Designing a minibinder for a ribonuclease P protein

Our target is the ribonuclease P protein component from Gloeobacterales.

Target sequence: MLPKCHRLRRHRDFEQVHRRGRRHSTARLHLLILRDDGGASRIGITTSRKVGNAVRRNRWRRLIRESLREVLPKIAPGYKIVVVVRSQPQEAEVPAYLEVRAEVHSLLLTSGVLAEGSTGA

Starting binder: DEEELFDRLAVMLADYVWKEMPGLSFKTILRRLSKIKVPKGYGFYRVREGNNLSIFFSSEDGNAMIIAEFDLSKSKDNQ

The two are predicted to dock like this:
């Protein structure tokens, strides 16, 4: 779990991000971003039954959260963010952590929510 | 754990829609879902994107799942 101050918690916030958020995409993920007022950025994860069975859905959520935790200090404040796992082919395996991490970090970079000039290492 | 509980609830709701509501309009499905008591910290919402309408189930722990999708171009409930 992400720290509580970084969780998207209200159903209304999920609705707003899905409805009005700007979309950035990779092969397996969408990143939806809505600029908000001040405060820590809040992040949620959306799945569907088209992602896979319960084991695969749970693994996707875990890998995405771990990827986010690695760069959480670099995420600029003032955003509501939802990571959407896209529909997957039947029987598709969940990718290795490093592949998921690369997709998540690429989306964060492309969307402009990472603070510039910071090194993650 | 909370992730597993969320996922089980979301799938049960999706299965309920699939099994009990085939052929029902989107508005009827929403009305029936609104009558279901869910634990505190969970909720439903809908999102329209063009002719695609989705019903979501979400938790205060930062999880959401799409539990139903509709193509409004092929429904009597267009718009």
């Amino acid at each position: 779990m992400l720290p509580k101050c970084h969780r998207l918690r209200r159903h209304r916030d999920f609705e707003q991000v899905h409805r009005r958020g700007r979309r950035h995409s990779t092969a397996r993920l969408h990143l939806l971003i809505l600029r908000d007022d001040g405060g820590a950025s809040r992040i949620g994860i959306t799945t569907s039954r088209k992602v896979g069975n319960a084991v695969r859905r749970n693994r996707w959520r875990r890998l995405i959260r771990e990827s986010l935790r690695e760069v959480l200090p670099k995420i600029a404040p003032g955003y509501k963010i939802v990571v959407v796992v896209r529909s997957q082919p039947q029987e598709a395996e969940v990718p290795a952590y490093l592949e998921v991490r690369a997709e998540v970090h690429s989306l964060l970079l492309t969307s402009g929510v990472l603070a510039e000039g910071s090194t993650g290492a | 754990d909370e992730e597993e509980l969320f996922d089980r609830l979301a799938v049960m709701l999706a299965d309920y829609v699939w099994k009990e509501m085939p052929g029902l309009s989107f508005k009827t499905i929403l009305r029936r879902l609104s009558k279901i008591k869910v634990p505190k910290g969970y909720g439903f919402y809908r999102v329209r994107e063009g002719n695609n309408l989705s019903i979501f189930f979400s938790s205060e722990d930062g999880n959401a799942m799409i539990i139903a999708e509709f193509d409004l171009s092929k429904s009597k409930d267009n718009q």

Every structure and every shift in binding here is a computational prediction, unconfirmed by measurement.

We begin with F6L and S59E. Binder Phe6, in helix 1, grazes target Arg61, and binder Ser59, in strand 2, brushes target Leu8, Arg9 and Phe14. As a result of these changes, predicted affinity falls sharply, and we keep the starting design. The mutant cannot be placed reliably on the target, so we have no contacts to explain why.

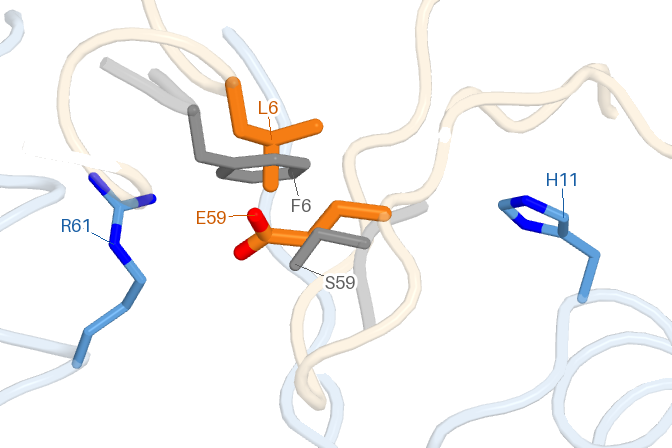
S59E and F6L, with old side chains in gray, new ones in orange, and target His11 and Arg61 in blue. These views use one predicted model apiece and draw its polar contacts as dashes; the description keeps to bonds found in a majority of the models.

Next come D7N, R46Y and M65R. Binder Asp7, in helix 1, forms salt bridges with target Arg57 and Arg61. In the binder's sheet, Arg46 skims target Glu15, and Met65 rests against target Thr47, Ser48 and Arg57. This mutant is predicted to engage the target far less strongly than the best design so far. No trustworthy complex emerges, but removing an acid and adding a base beside arginines is a plausible cause.

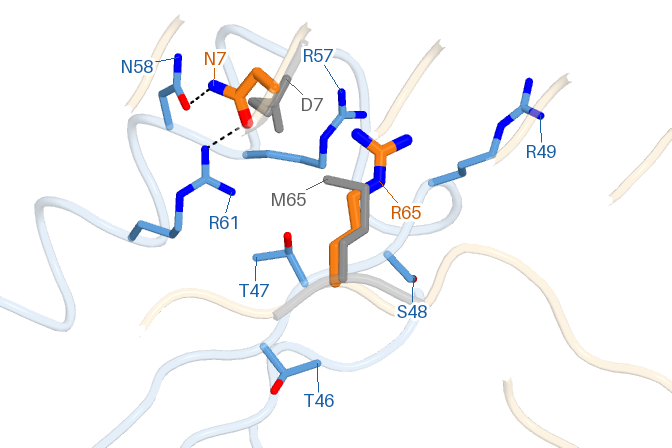
M65R and D7N near target Thr47, Ser48, Arg57 and Arg61.

Now take D7E and R46H, changing that same bridging aspartate and the strand 1 arginine beside target Glu15. Our calculations indicate that the pair favors complex formation, so both carry forward. Binder Glu7 keeps the salt bridges and also reaches target Ala54, although binder Met65 slips off target Thr47 and Ser48. The longer acid may fit better, but we cannot separate its effect from R46H.

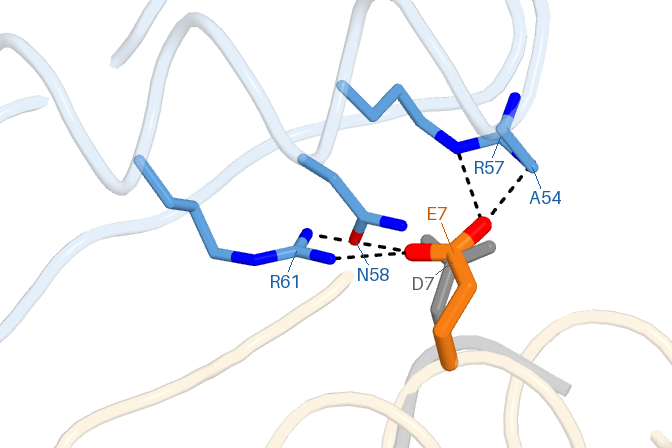
D7E with target Ala54, Arg57 and Arg61.

With D15K and M65R, we change binder Asp15, which pairs with target Arg49 from helix 1, and binder Met65, which leans on target Arg57 from strand 3. Computed affinity drops steeply as a result. Binder Lys15 finds no lasting partner, and binder Arg65 sits close to target Arg61. Positive charges facing a positive surface probably repel.

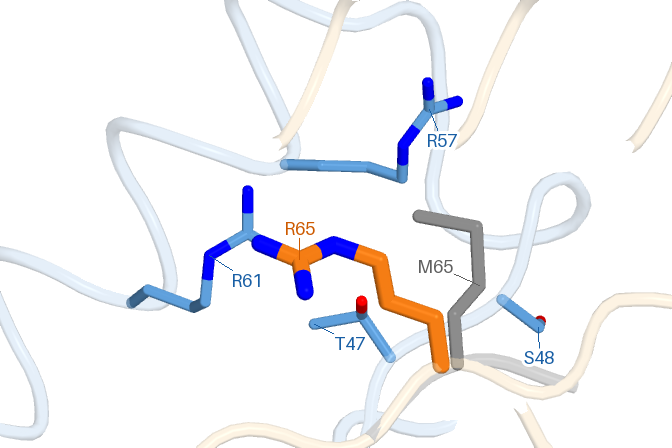
M65R beside target Arg57 and Arg61.

Consider Y45Q and N63S. Binder Tyr45, on strand 1, lies against target His11, Phe14, Glu15 and His18, while binder Asn63, on strand 3, hydrogen-bonds to target Arg65. We predict much weaker engagement than with the best design so far. The placement is too uncertain to read, though glutamine presumably cannot replace a broad aromatic face.

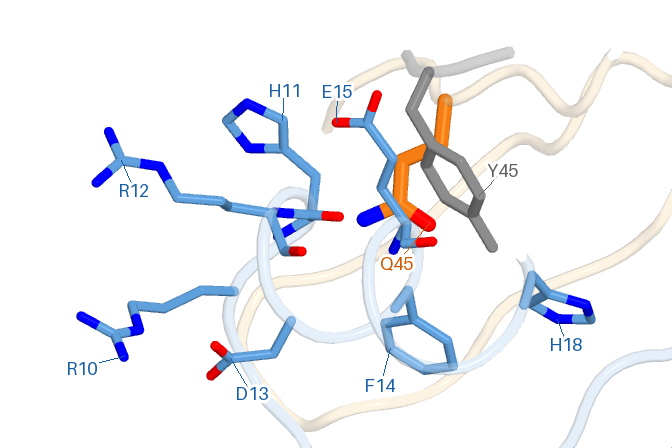
Y45Q laid onto the earlier design's pose, near target His11, Phe14, Glu15 and His18.

The next mutant carries S59R and A64I. Binder Ser59 makes only glancing contacts, but binder Ala64, on strand 3, nestles against target Phe14 and Thr46 while its backbone pairs with target Ile45 and Thr47. The calculations say these changes strongly disfavor the complex. Binder Ile64 keeps the pairing and adds target His18, binder Arg59 brushes target Arg9, and binder Glu60 loses its backbone hydrogen bond to that arginine. Crowding or repulsion could outweigh the added contact.

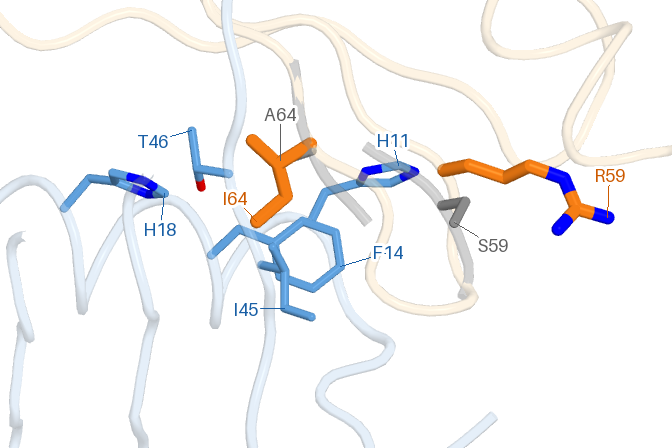
A64I and S59R with target His11, Phe14, His18 and Thr46.

Then we have E2D and M65E. Binder Glu2, early in helix 1, grazes target Met1, and binder Met65 still meets target Arg57. With these changes, predicted affinity decreases. Binder Asp2 has no steady contact, yet binder Glu65 bridges to target Arg57 and Arg61 and hydrogen-bonds to target Thr47. Those contacts look attractive, and they do not explain the result.

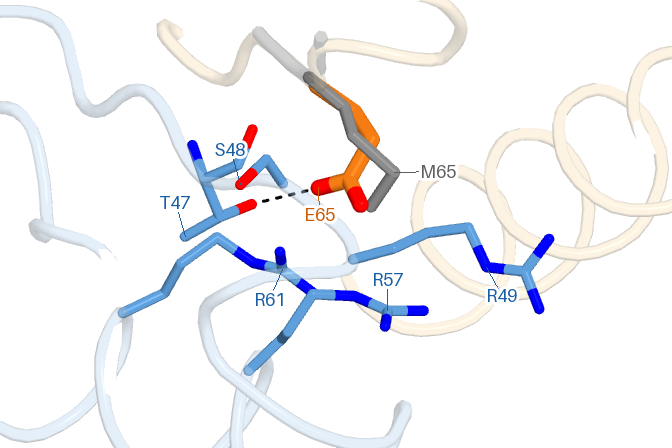
M65E among target Thr47, Ser48, Arg57 and Arg61.

What about D15E and I66L? Binder Asp15 bridges to target Arg49, and binder Ile66, on strand 3, pairs its backbone with target Thr47 and touches target Ser48. This mutant is expected to engage more strongly than the best design so far, and we keep both changes. Binder Leu66 preserves those contacts, while binder Glu15 only skims target Arg49. Elsewhere, binder Tyr45 gains a hydrogen bond to target His18, and binder Met65 regains target Ser48. Perhaps the sheet settles better, though neither change is tested alone.

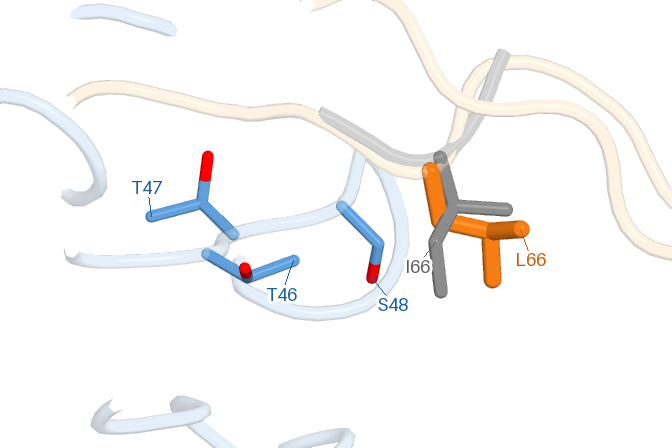
I66L alongside target Thr46, Thr47 and Ser48.

We turn to H46E and A64G. Binder His46 now has a backbone hydrogen bond with target Arg19, and binder Ala64 presents its methyl group to target Phe14 and Thr46. By our calculations, the pair disfavors complex formation. Binder Glu46 merely grazes target Glu15, binder Gly64 retains only backbone pairing, and binder Phe56 leaves target Thr46. Glycine may open a gap and loosen the strand.

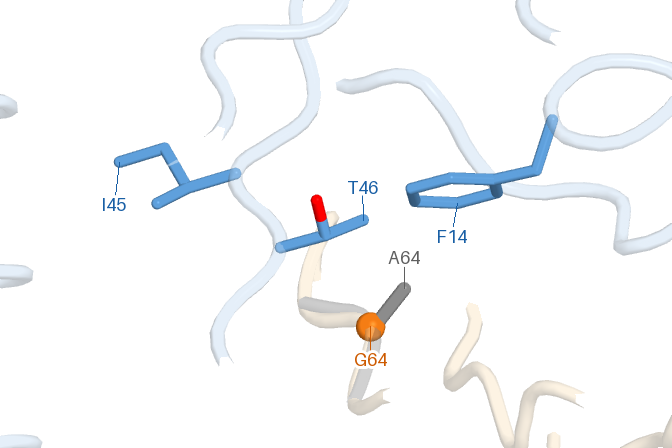
A64G facing target Phe14, Ile45 and Thr46.

In F6Q and Y45H, binder Phe6 starts out against target Arg61, and binder Tyr45 covers the patch around target Phe14. The result is a large fall in modelled affinity. Binder Gln6 loses touch with the target, and binder His45 keeps the hydrogen bond to target His18 but no longer reaches target His11. Reduced packing at either position is a likely cost.

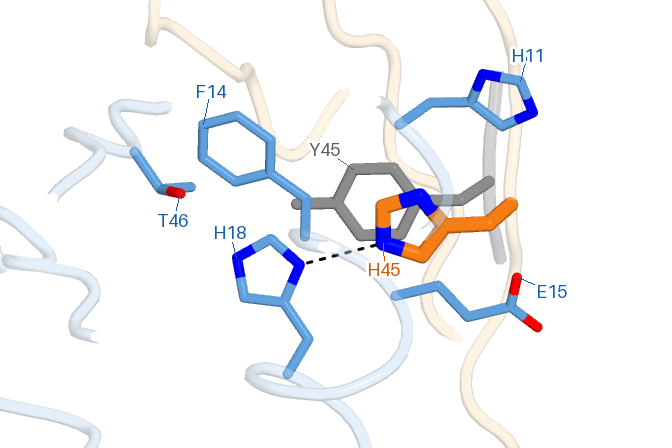
Y45H with target His11, Phe14, Glu15 and His18.

Now come E15D, W18Q and A64S. Binder Glu15 and Trp18, both in helix 1, lightly touch target Arg49, and binder Ala64 sits against target Phe14 and Thr46. The mutant is predicted to hold the target more strongly than the best design so far, so all three carry forward. Binder Asp15 recovers its salt bridge, binder Gln18 makes no persistent contact, and binder Ser64 keeps alanine's contacts while hydrogen-bonding to target Thr46. Either polar interaction might contribute.

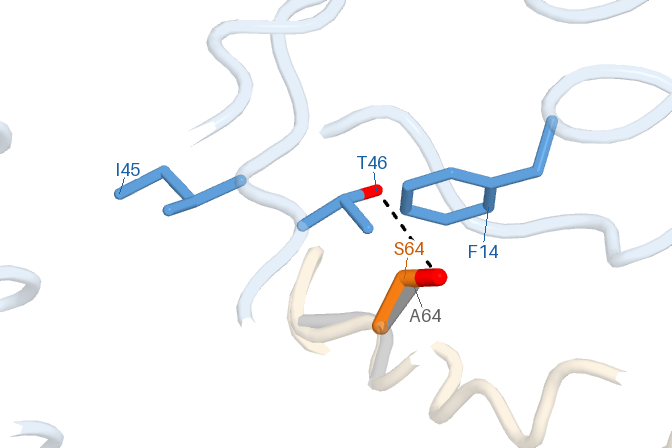
A64S next to target Phe14, Ile45 and Thr46.

E3W and V11W both lie in helix 1, where binder Glu3 bridges to target Arg61 and Arg65, and binder Val11 brushes target Arg49 and Arg57. Our calculations indicate that these changes disfavor binding. Binder Trp3 lies against target Met1, Asn58 and Arg62, and binder Trp11 against target Arg49 and Arg57. The extra packing apparently fails to repay the lost salt bridges.

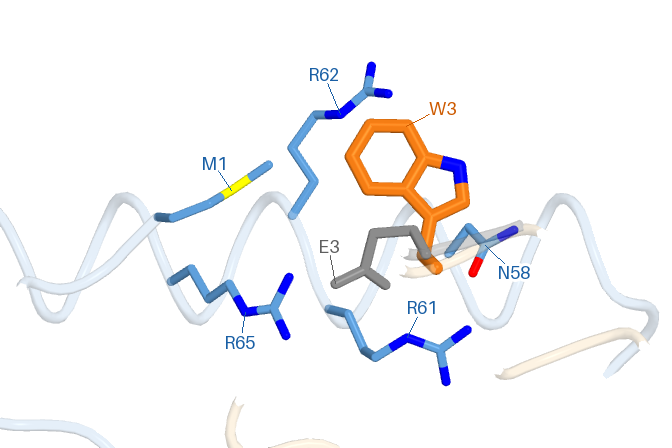
E3W among target Met1, Asn58, Arg61, Arg62 and Arg65.

Next are E7F and D61E. Binder Glu7 pairs with target Arg57 and Arg61, while binder Asp61, in a loop, pairs with target Arg7 and touches target Met1. As a result of the changes, expected affinity decreases. Binder Phe7 only rests on target Arg61, and binder Glu61 keeps its bridge but loses target Met1. Again, trading an acid for a ring seems costly.

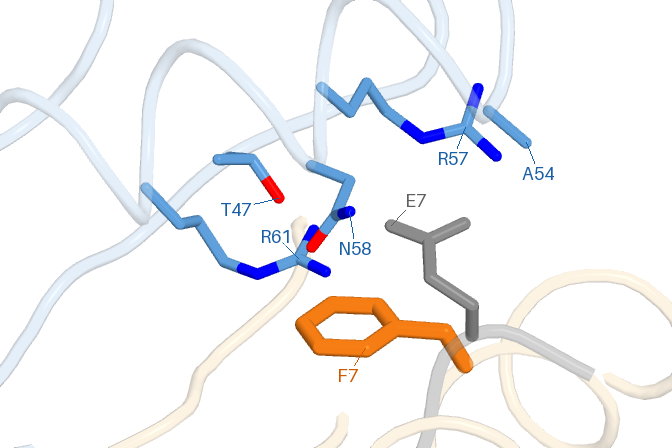
E7F near target Ala54, Arg57 and Arg61.

Take S58A and E69W. Binder Ser58, on strand 2, touches target Phe14, and binder Glu69, on strand 3, bridges to target Lys50. In the prediction, this mutant engages about as strongly as the best design so far, which we retain. Binder Ala58 adds target His11, while binder Trp69 has no stable partner. The bridge may be dispensable, or the effects may cancel.

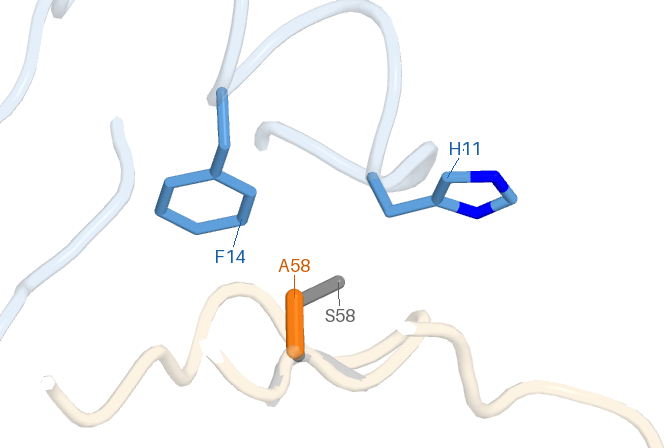
S58A beside target His11 and Phe14.

With D15W, Y45R and E69D, we alter the binder's salt bridge partners for target Arg49 and Lys50, and its ring against target Phe14. The calculations weigh heavily against complex formation. There is no dependable arrangement to inspect, but losing the ring and making the binder more positive are both reasonable suspects.

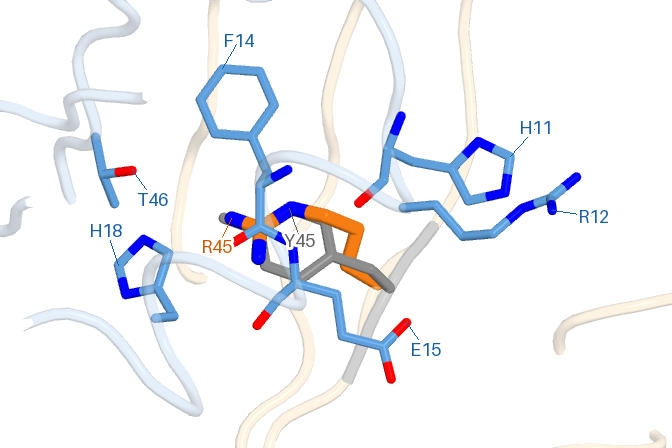
Y45R laid onto the earlier design's pose, with target His11, Phe14, Glu15 and His18.

Consider V11T and T28K. Binder Val11 skims target Arg49 and Arg57, and binder Thr28, in helix 2, has no regular target contact. Predicted affinity holds about level, and neither change is kept. Binder Thr11 hydrogen-bonds to target Arg57, while binder Lys28 stays off the interface. The new bond may simply replace one made with water.

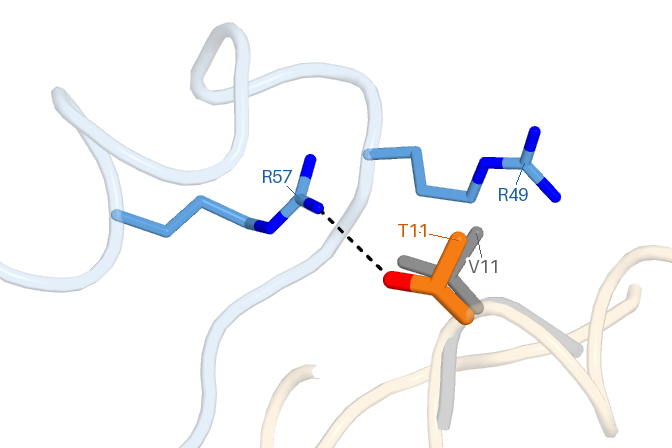
V11T near target Arg49 and Arg57.

Y45F and S64A change the binder residues that hydrogen-bond to target His18 and Thr46, respectively. The mutant is computed to engage about as strongly as the best design so far, which stays in place. Both bonds disappear, but the packing and backbone pairing remain. That suggests shape matters more here than the hydroxyls, and it cautions against crediting binder Ser64 for the earlier gain.

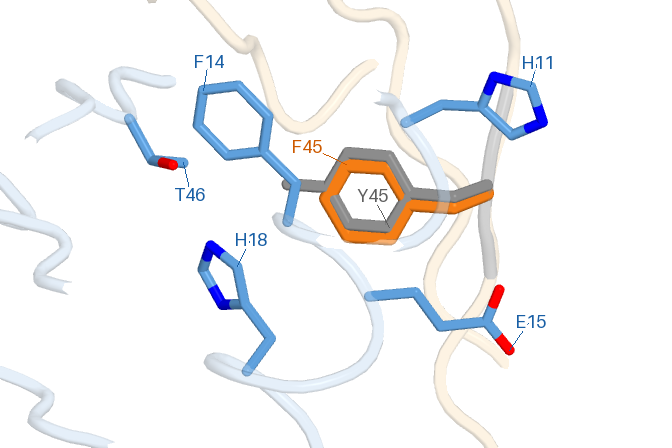
Y45F with target His11, Phe14, Glu15 and His18.

The best design overall therefore carries D7E, W18Q, R46H, A64S and I66L, and is predicted to bind far better than the start.

Its sequence is: DEEELFERLAVMLADYVQKEMPGLSFKTILRRLSKIKVPKGYGFYHVREGNNLSIFFSSEDGNSMLIAEFDLSKSKDNQ

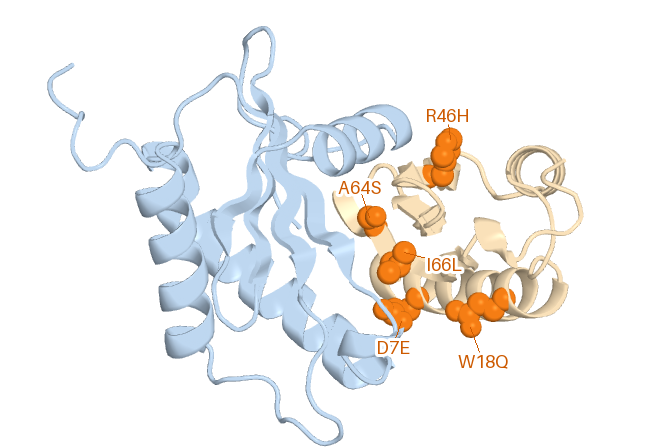
The final complex, with the target pale blue, the binder pale orange, and side chains that differ from the start as orange spheres.

So what does this target want? The predictions favor an acidic face on helix 1, with binder Glu3, Glu7 and Asp15 meeting target Arg49, Arg57, Arg61 and Arg65, and binder Phe6 resting on target Arg61. In the loop, binder Glu60 and Asp61 pair with target Arg9 and Arg7. The predictions also favor a strand whose backbone, at binder positions 62, 64 and 66, pairs with target Ile45 and Thr47, carrying a small alanine or serine at 64, methionine at 65 and leucine at 66. Binder position 45 does best with tyrosine or phenylalanine against target Phe14 and His18.

Because the changes always come in groups, these individual preferences are inferences. Still, the predictions advise against positive charges facing the target's arginines, rings in place of the helix's acids, either charge at binder position 65, and glycine or a bulky side chain at binder position 64.